The target was an HMA domain-containing protein from Bacteroidota.

Target sequence: MATLKFKTTLMCSGCVSKVQGPLDKMEGVQNWTVDTDSADKTLTVEVDNPEVGEKVTEAVKKFGFECEPA

Starting antibody Fv, with heavy (HC) and light (LC) chains each numbered sequentially: VH: EVQLVESGGGLVKPGGSLRLSCAASGFTFSDSEMNWVRQAPGKGLEWVGRIRSKAYGYPTDYAAPVKGRFTISRDDSKNTLYLQMNSLKSEDTAVYYCTTDASPRYYNRPFAYWGQGTLVTVSS VL: QSVLTQPPSVSGAPGQRVTISCTGSSSNIGGGFRVYWYQQLPGTAPKLIIYGNSKRASGVPDRFSASKSGPSASLAITGLQAEDEADYYCQSYDIDLFNVDVFGTGTKVTVL

Backbone model:
């Protein structure tokens, strides 16, 4: 179990709702949150192992948002 | 105890409209994602669409065959999910189930609870 | 739209082991998305039996198990019993279909 953080462009609840589907259904993702009030729009993800972070990044980018390890 | 009860099914002619309801109890409805899944007689399960919770502003998603014809809505004050079906076709004939995760903490169980279903028949 | 492919039927004698395959693609199971399994007894609503690829739902006997490899998943029933005769569906998420959930084609299990 690890905690990963990402800088994103998830600006609001509407943006967050677009990534909810893939993040809720992704194997190895146990929990996730987005702080849309922060400057970095930080996505925090609780994962089974750190290798899941690459799939998280790919999924967020597929929906048109930036996502980079923080 | 989580309960989901669908109603509003019946016989309707092609091109007609019908509105289904799903009464929910036993969980915090306003926090839940709600879905419709249908099953044509003697056939498999087909996801129809979903509506997400108030926290996300109630976004909806639809399967391609129903997009533009069906509208999912909810009334959190009445713990009720709705499916408005317009321009009905014979291929829409099915038992319609409402289904939910019923728990915002269990993001990995999207169809954990099911109602008993309501039959919609589209026939001339 | 995209569906997960299952054999139409499988059968076994009481006490035997049967398996049900569920084949998807790189946009769903193969993309790292969880697989769920549902049992539908005749004339009833579906019931969740497996979630998160391999976790049994509450009250589901341990003779039900499931696994996932690449774009495919499998449900196994050991010690097959008459009450296991039902239709079984897999289900996953498809990222290429814009937030769509997809069900498998369904498998009828017959107990001989």
């Amino acid at each position: 179990m690890a905690t990963l953080k990402f800088k994103t462009t998830l600006m609001c609840s509407g943006c967050v709702s677009k990534v909810q589907g893939p993040l809720d259904k992704m194997e190895g993702v146990q929990n996730w949150t987005v702080d849309t009030d922060s400057a970095d729009k930080t996505l925090t993800v609780e994962v089974d192992n750190p290798e899941v972070g690459e799939k998280v990044t790919e999924a967020v980018k597929k929906f048109g948002f930036e996502c980079e390890p923080a | 105890e989580v309960q989901l009860v669908e109603s509003g099914g019946g016989l309707v002619k092609p091109g007609g409209s019908l509105r289904l309801s799903c009464a929910a109890s036993g969980f915090t409805f306003s926090d839940s994602e709600m879905n419709w899944v249908r099953q044509a007689p003697g056939k498999g399960l087909e996801w129809v669409g979903r509506i997400r919770s108030k926290a996300y502003g109630y976004p909806t998603d639809y399967a391609a065959p129903v997009k533009g014809r069906f509208t999912i809505s909810r009334d959190d004050s009445k713990n009720t999910l709705y499916l408005q079906m317009n321009s009905l076709k014979s291929e829409d004939t099915a038992v319609y189930y409402c289904t939910t995760d019923a728990s915002p903490r269990y993001y990995n169980r999207p169809f954990a609870y099911w109602g008993q279903g309501t039959l919609v028949t589209v026939s001339s | 739209q995209s569906v997960l492919t299952q054999p139409p039927s499988v059968s076994g004698a009481p006490g035997q082991r049967v398996t049900i395959s569920c084949t998807g693609s790189s946009s769903n199971i193969g993309g790292g998305f969880r697989v769920y399994w549902y049992q539908q007894l005749p004339g009833t609503a579906p019931k969740l039996i497996i979630y998160g690829n391999s976790k049994r739902a509450s009250g589901v006997p341990d003779r039900f198990s499931a696994s996932k490899s690449g774009p495919s998943a499998s449900l196994a029933i050991t010690g097959l019993q008459a009450e296991d005769e039902a239709d079984y569906y897999c289900q996953s998420y498809d990222i290429d279909l814009f937030n769509v959930d997809v069900f498998g084609t369904g498998t009828k299990v017959t107990v001989l």

Every structure, gain, loss and unchanged result described here was computed rather than measured.

## Candidate 1

HC Tyr56→Trp / LC Arg34→Glu was predicted to be neutral, so the starting design remained the baseline, the best design so far. In CDR-H2, Trp56 kept the tyrosine's packing against target Val16, Ser17 and Gln20 and also reached Trp32. In CDR-L1, Glu34 kept a backbone hydrogen bond with target Lys25 but lost the arginine's bonds to the backbone of Asp24, Met26 and Val29. The effects may have cancelled, or both may have been small.

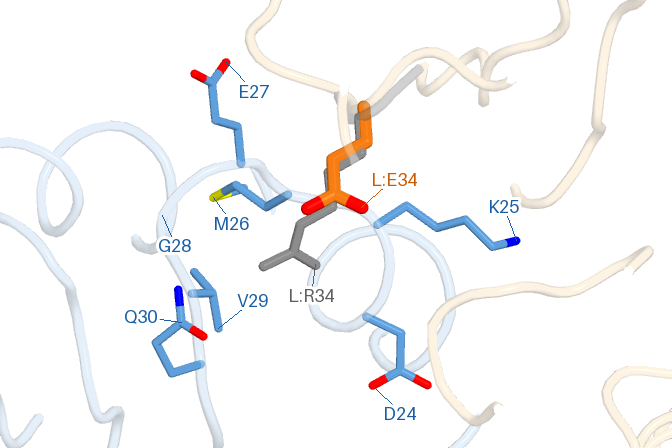
LC Arg34→Glu beside target Asp24 to Gln30, with the old side chain gray, the new one orange and target residues blue. Throughout, dashed lines are the polar contacts of just the one model drawn; the text counts only contacts that most of the models share.

## Candidate 2

LC Phe33→Asp was expected to be a much weaker binder and was dropped. The CDR-L1 phenylalanine had packed against target Pro22, Lys25 and Met26. The variant could not be placed reliably on the target, but a small charged group probably suited this largely nonpolar patch poorly.

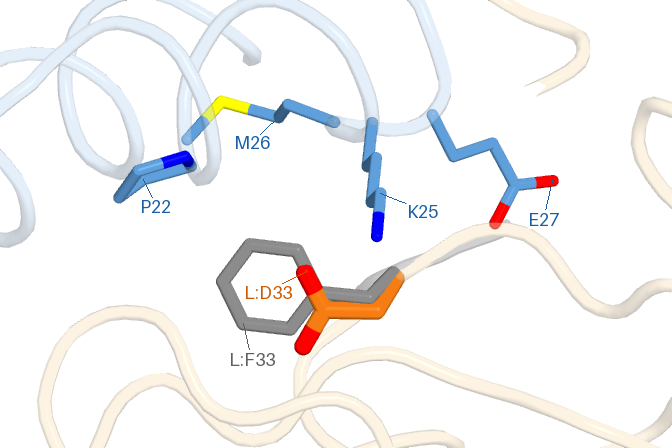
LC Phe33→Asp with target Pro22, Lys25, Met26 and Glu27.

## Candidate 3

With LC Tyr93→Ile / LC Ile95→Asn, predicted affinity was far lower, and the baseline stood. In CDR-L3, Ile93 still touched target Gly21, Pro22 and Lys25. Asn95 gave up the isoleucine's packing on target Ala59 and Phe63, touching Pro22 and Lys62 instead. A polar amide on a hydrophobic surface was a plausible cause, though losing the ring at 93 could also have mattered.

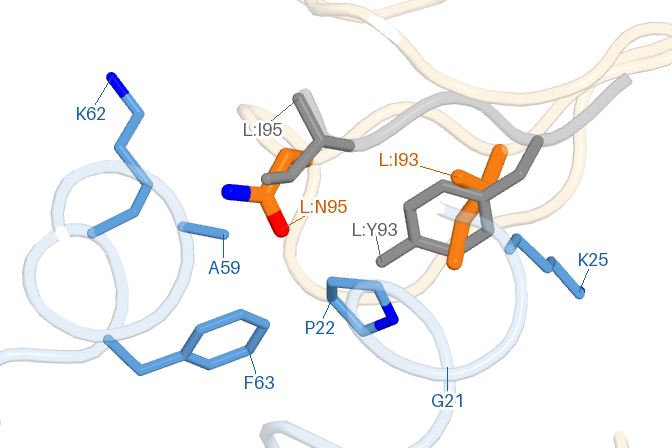
LC Tyr93→Ile / LC Ile95→Asn with target Gly21, Pro22, Lys25, Ala59, Lys62 and Phe63.

## Candidate 4

LC Asp101→Ala was predicted to be strongly deleterious and was not kept. The CDR-L3 aspartate had formed a salt bridge with target Lys25, and without it no dependable binding mode emerged. Surrounded by binder side chains, the lysine probably needed a negative partner.

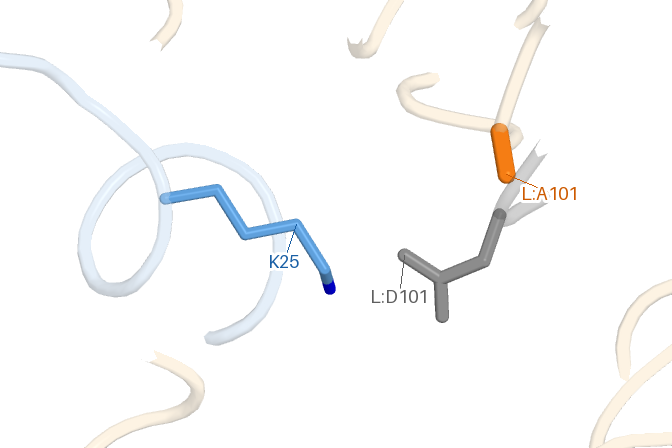
LC Asp101→Ala with target Lys25.

## Candidate 5

LC Phe33→Pro gave a much lower predicted affinity and was discarded. As with aspartate, the model of the complex was too uncertain to read. Proline likely could not cover target Pro22, Lys25 and Met26 as phenylalanine had, and it may also have distorted CDR-L1.

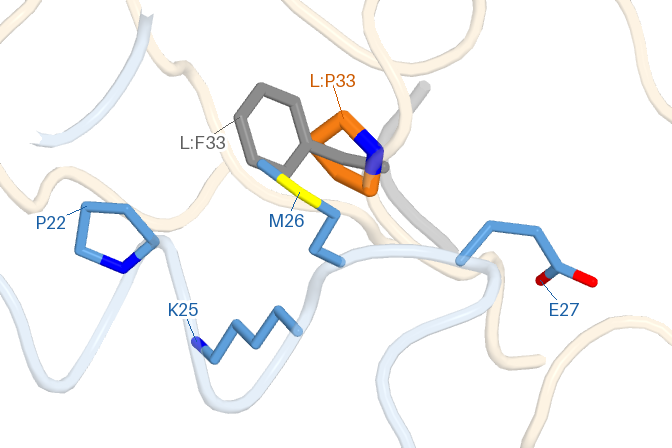
LC Phe33→Pro with target Pro22, Lys25, Met26 and Glu27.

## Candidate 6

HC Tyr106→Gly / LC Arg34→Asn was predicted to be beneficial and became the baseline. Tyr106, in CDR-H3, had made no lasting contact, and the glycine only grazed target Asp24. Asn34 lost the arginine's wider reach but hydrogen-bonded to the backbone of target Lys25 and still packed on Glu27.

Elsewhere, HC Glu33 gained a hydrogen bond to target Gln20, while coming close to the like-charged Asp24, and HC Arg105 bonded to target Asn31. Glycine may have let CDR-H3 settle differently, but neither replacement was tested alone.

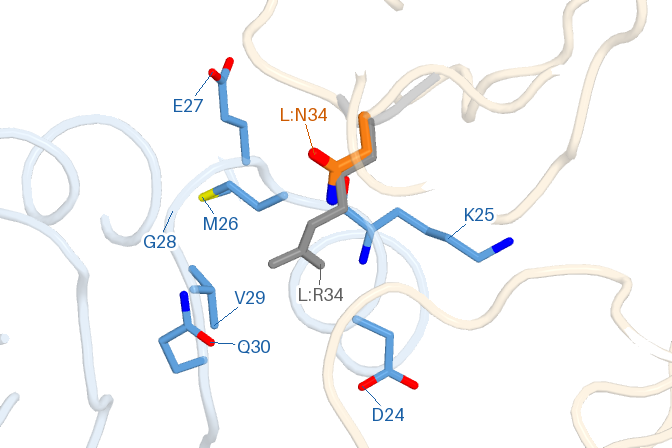
LC Arg34→Asn beside target Asp24 to Gln30.

## Candidate 7

HC Asn108→Tyr / LC Phe98→Ile was expected to be a weaker binder, leaving the baseline in place. In CDR-H3, Tyr108 traded a backbone hydrogen bond with target Asp24 for packing on Asp24 and Lys25. In CDR-L3, Ile98 kept contact with target Phe63 but lost Lys62. HC Arg105 and Arg109 also lost contacts, suggesting that CDR-H3 had shifted.

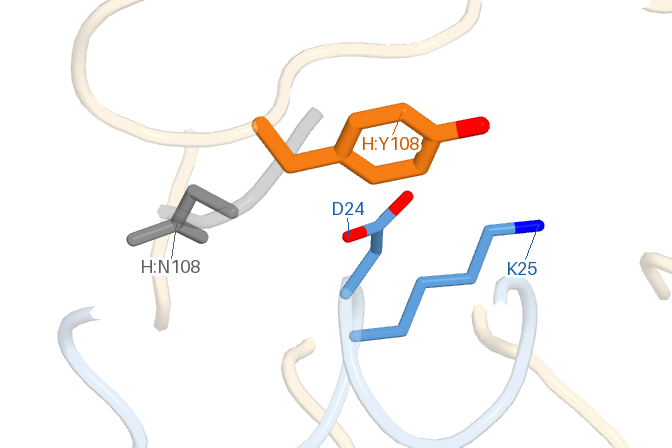
HC Asn108→Tyr with target Asp24 and Lys25.

## Candidate 8

For LC Asp96→Asn / LC Asp101→Ser, predicted affinity was much lower, and neither replacement was retained. Asn96 reduced the CDR-L3 salt bridge with target Lys62 to a hydrogen bond, and Ser101 no longer engaged target Lys25. Given the earlier alanine result, losing the charge at 101 could have explained much of the drop.

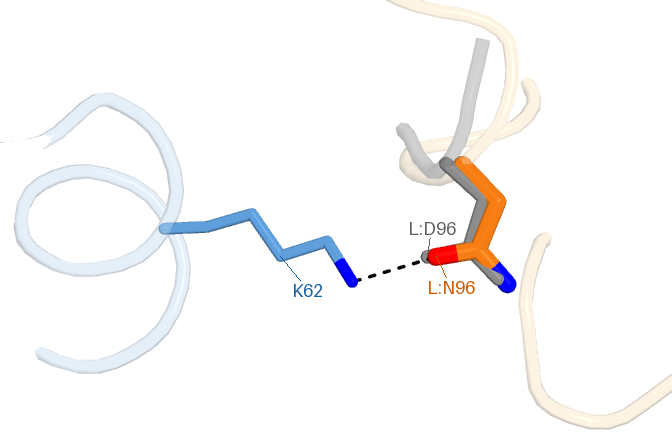
LC Asp96→Asn with target Lys62.

## Candidate 9

LC Phe33→Leu / LC Asp96→Gly was predicted to be deleterious and was set aside. Leu33 packed on target Pro22 and Lys25 but missed Met26, while Gly96 forfeited the salt bridge with target Lys62. New hydrogen bonds from HC Tyr107 to target Asn31 and Trp32 apparently did not compensate.

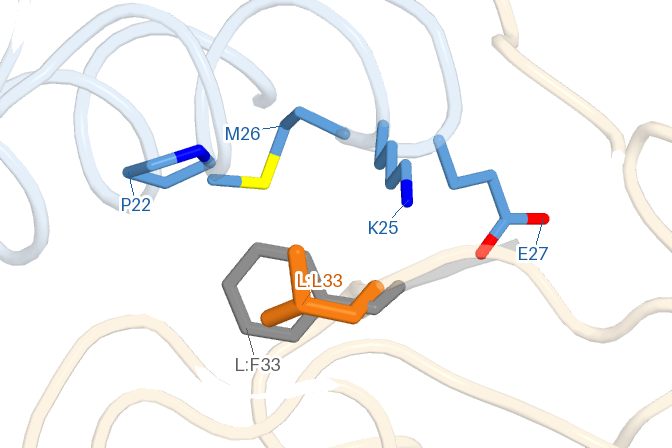
LC Phe33→Leu, with target Pro22, Lys25, Met26 and Glu27.

## Candidate 10

LC Phe33→Leu alone was also expected to be a weaker binder, and the baseline held. Here the leucine packed only on target Lys25. This replacement was enough to lower predicted affinity, leaving the cost of Gly96 in the previous candidate unresolved. Hydrophobicity without the ring's broad surface seemed insufficient.

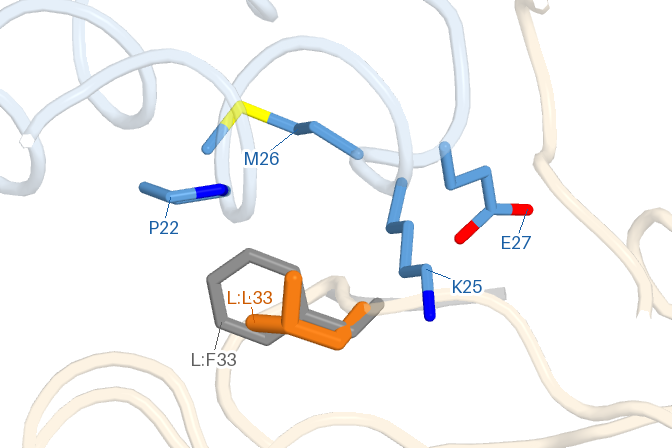
LC Phe33→Leu as a single replacement, with target Pro22, Lys25, Met26 and Glu27.

## Candidate 11

HC Tyr107→Ile gave a higher predicted affinity and was carried forward as the baseline. The CDR-H3 tyrosine had rested on target Val29 and Gln30, whereas isoleucine lay against Gln30 and Asn31 on the target's strand. HC Glu33 was also no longer close to target Asp24. A better fit or reduced repulsion could have helped, though other contacts were lost, including HC Arg105's bond to target Asn31.

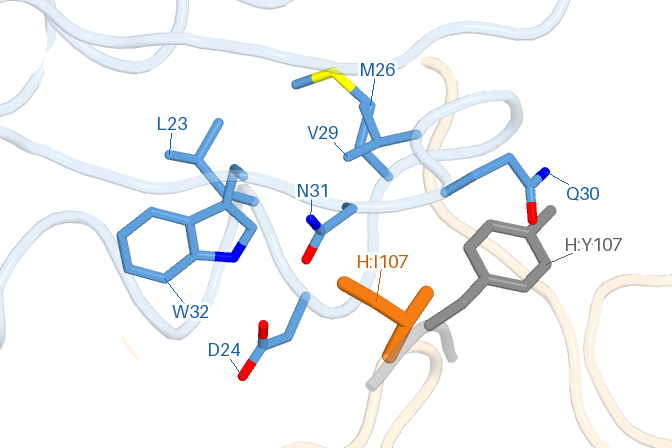
HC Tyr107→Ile with target Asp24, Val29, Gln30, Asn31 and Trp32.

## Candidate 12

LC Gly30→Asn / LC Phe33→Val was predicted to be highly deleterious and was not adopted. In CDR-L1, Asn30 lost the glycine's faint contact with target Lys55, and Val33 merely brushed target Lys25, Met26 and Glu27. LC Ile95 also came away from target Ala59 and Phe63. This fitted a need for a large ring at 33, although Asn30 may have contributed.

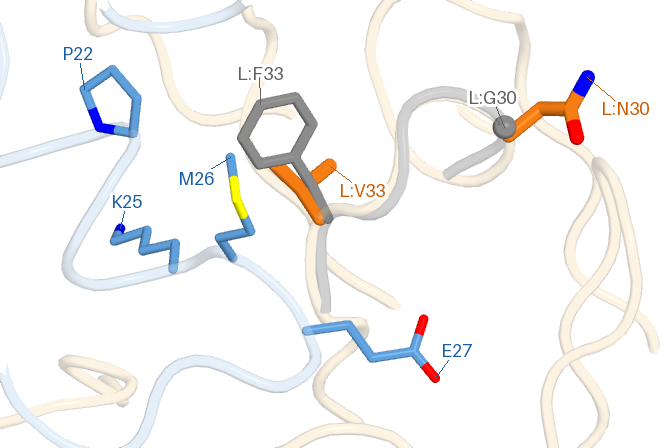
LC Gly30→Asn / LC Phe33→Val with target Pro22, Lys25, Met26 and Glu27.

## Candidate 13

With LC Ile95→Phe / LC Asp96→Asn, predicted affinity was lower, so the baseline was unchanged. Despite its size, Phe95 touched only target Lys62, losing Ala59 and Phe63. Asn96 again made a hydrogen bond to Lys62 in place of the salt bridge. Poorer shape, lost charge or both could have been responsible.

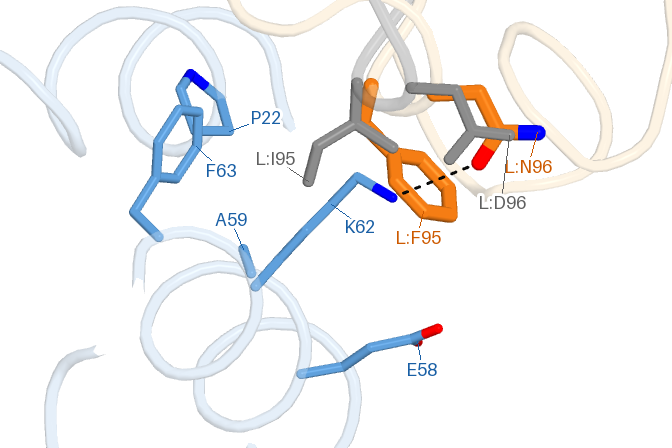
LC Ile95→Phe / LC Asp96→Asn with target Ala59, Lys62 and Phe63.

## Candidate 14

HC Glu33→Trp / LC Tyr93→Phe was expected to be a stronger binder and took over as the baseline. In CDR-H1, Trp33 exchanged the glutamate's hydrogen bond to target Gln20 for packing on Gln20 and Asp24, removing an acid from an already acidic neighbourhood. Phe93 kept the tyrosine's contacts with target Gly21, Pro22 and Lys25, so the hydroxyl appeared dispensable. HC Tyr56 and Ile107 also gained packing. The contacts changed more at HC 33, but its contribution was not isolated.

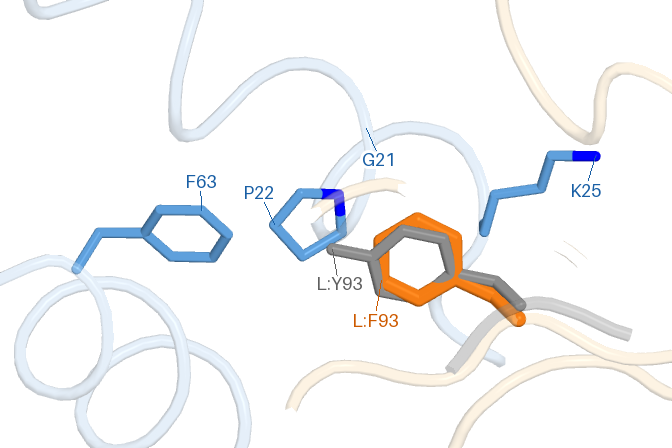
LC Tyr93→Phe with target Gly21, Pro22, Lys25 and Phe63.

## Candidate 15

LC Asp101→Glu was predicted to be neutral, and the baseline kept its aspartate. Glutamate preserved the salt bridge with target Lys25. Together with the alanine and serine variants, this suggested that charge mattered more than length here.

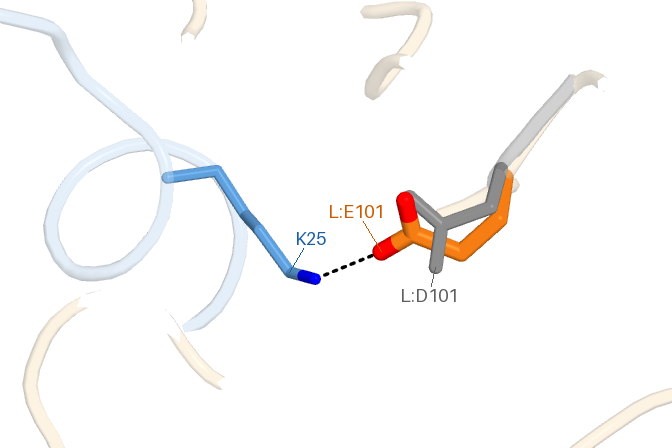
LC Asp101→Glu with target Lys25.

## Candidate 16

HC Gly106→Arg / HC Asn108→Arg gave a far lower predicted affinity and was not taken forward. Arg106 packed on target Asp24 and hydrogen-bonded to Gln30 and Asn31. Arg108 reached the Gln30 backbone but lost the backbone bond with Asp24. The contacts alone did not explain so large a drop; crowding more positive charge beside HC Arg105 and Arg109 may have strained the loop.

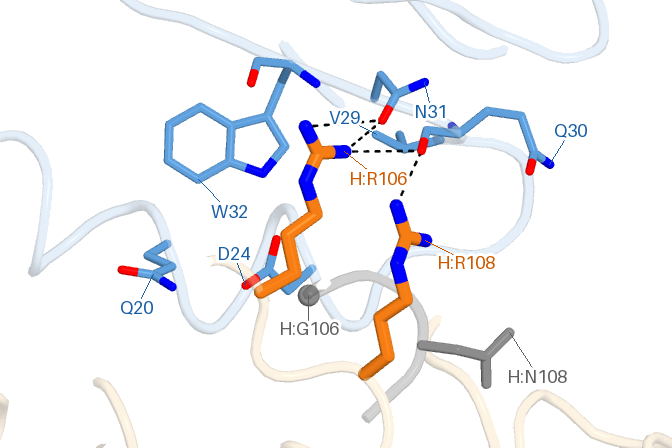
HC Gly106→Arg / HC Asn108→Arg with target Asp24, Gln30 and Asn31.

## Candidate 17

HC Tyr56→Asn was predicted to be deleterious and was left out. The tyrosine had lain along a target helix, covering Ser13, Val16, Ser17 and Gln20, whereas asparagine offered only a hydrogen bond to Gln20. Broad aromatic packing, which tryptophan had also provided, seemed to be worth more.

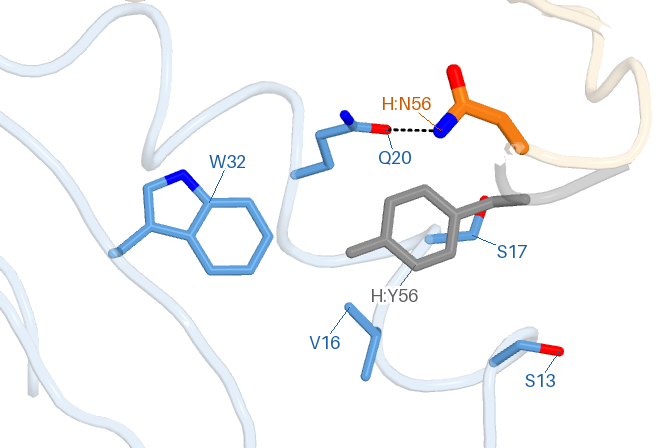
HC Tyr56→Asn with target Ser13, Val16, Ser17 and Gln20.

## The resulting design

Candidate 14 was the best overall, with a confidently modelled interface and a predicted affinity far higher than at the start. It carried HC Glu33→Trp / HC Tyr106→Gly / HC Tyr107→Ile / LC Arg34→Asn / LC Tyr93→Phe.

Final sequence: VH: EVQLVESGGGLVKPGGSLRLSCAASGFTFSDSWMNWVRQAPGKGLEWVGRIRSKAYGYPTDYAAPVKGRFTISRDDSKNTLYLQMNSLKSEDTAVYYCTTDASPRGINRPFAYWGQGTLVTVSS VL: QSVLTQPPSVSGAPGQRVTISCTGSSSNIGGGFNVYWYQQLPGTAPKLIIYGNSKRASGVPDRFSASKSGPSASLAITGLQAEDEADYYCQSFDIDLFNVDVFGTGTKVTVL

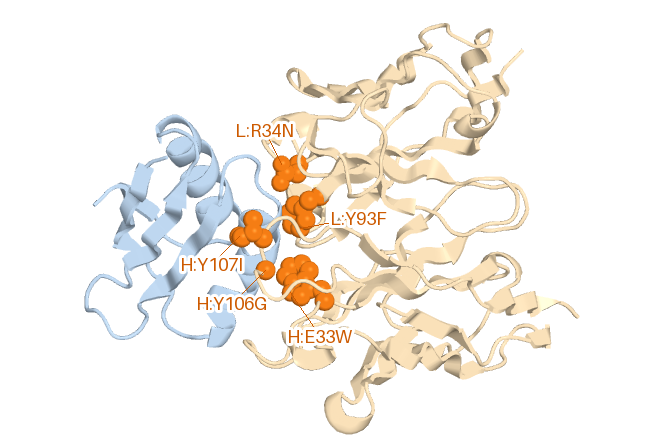
The whole final complex, with the target pale blue, the binder pale orange and side chains that differ from the start as orange spheres.

## What the predictions favored

The interface centred on target Lys25 and its neighbours. The predictions favored an acid at LC 101, either Asp or Glu, to pair with that lysine, and Phe at LC 33 to cover Pro22, Lys25 and Met26. With evidence only from paired replacements, they also favored an aromatic ring at LC 93, Asn at LC 34, Ile at LC 95 against target Ala59 and Phe63, and Asp at LC 96 facing target Lys62.

On the heavy chain, they favored an aromatic side chain at 56 along the target helix and Ile over Tyr at 107. Trp33 and Gly106 each arrived in a beneficial pair, and Asn108 held a backbone bond with target Asp24.

The changes to avoid were removing the charge at LC 101, shrinking the rings at LC 33 or HC 56, and adding bulky residues at HC 108 in the combinations tried. New hydrogen bonds did not reliably make up for lost packing or lost charge pairing.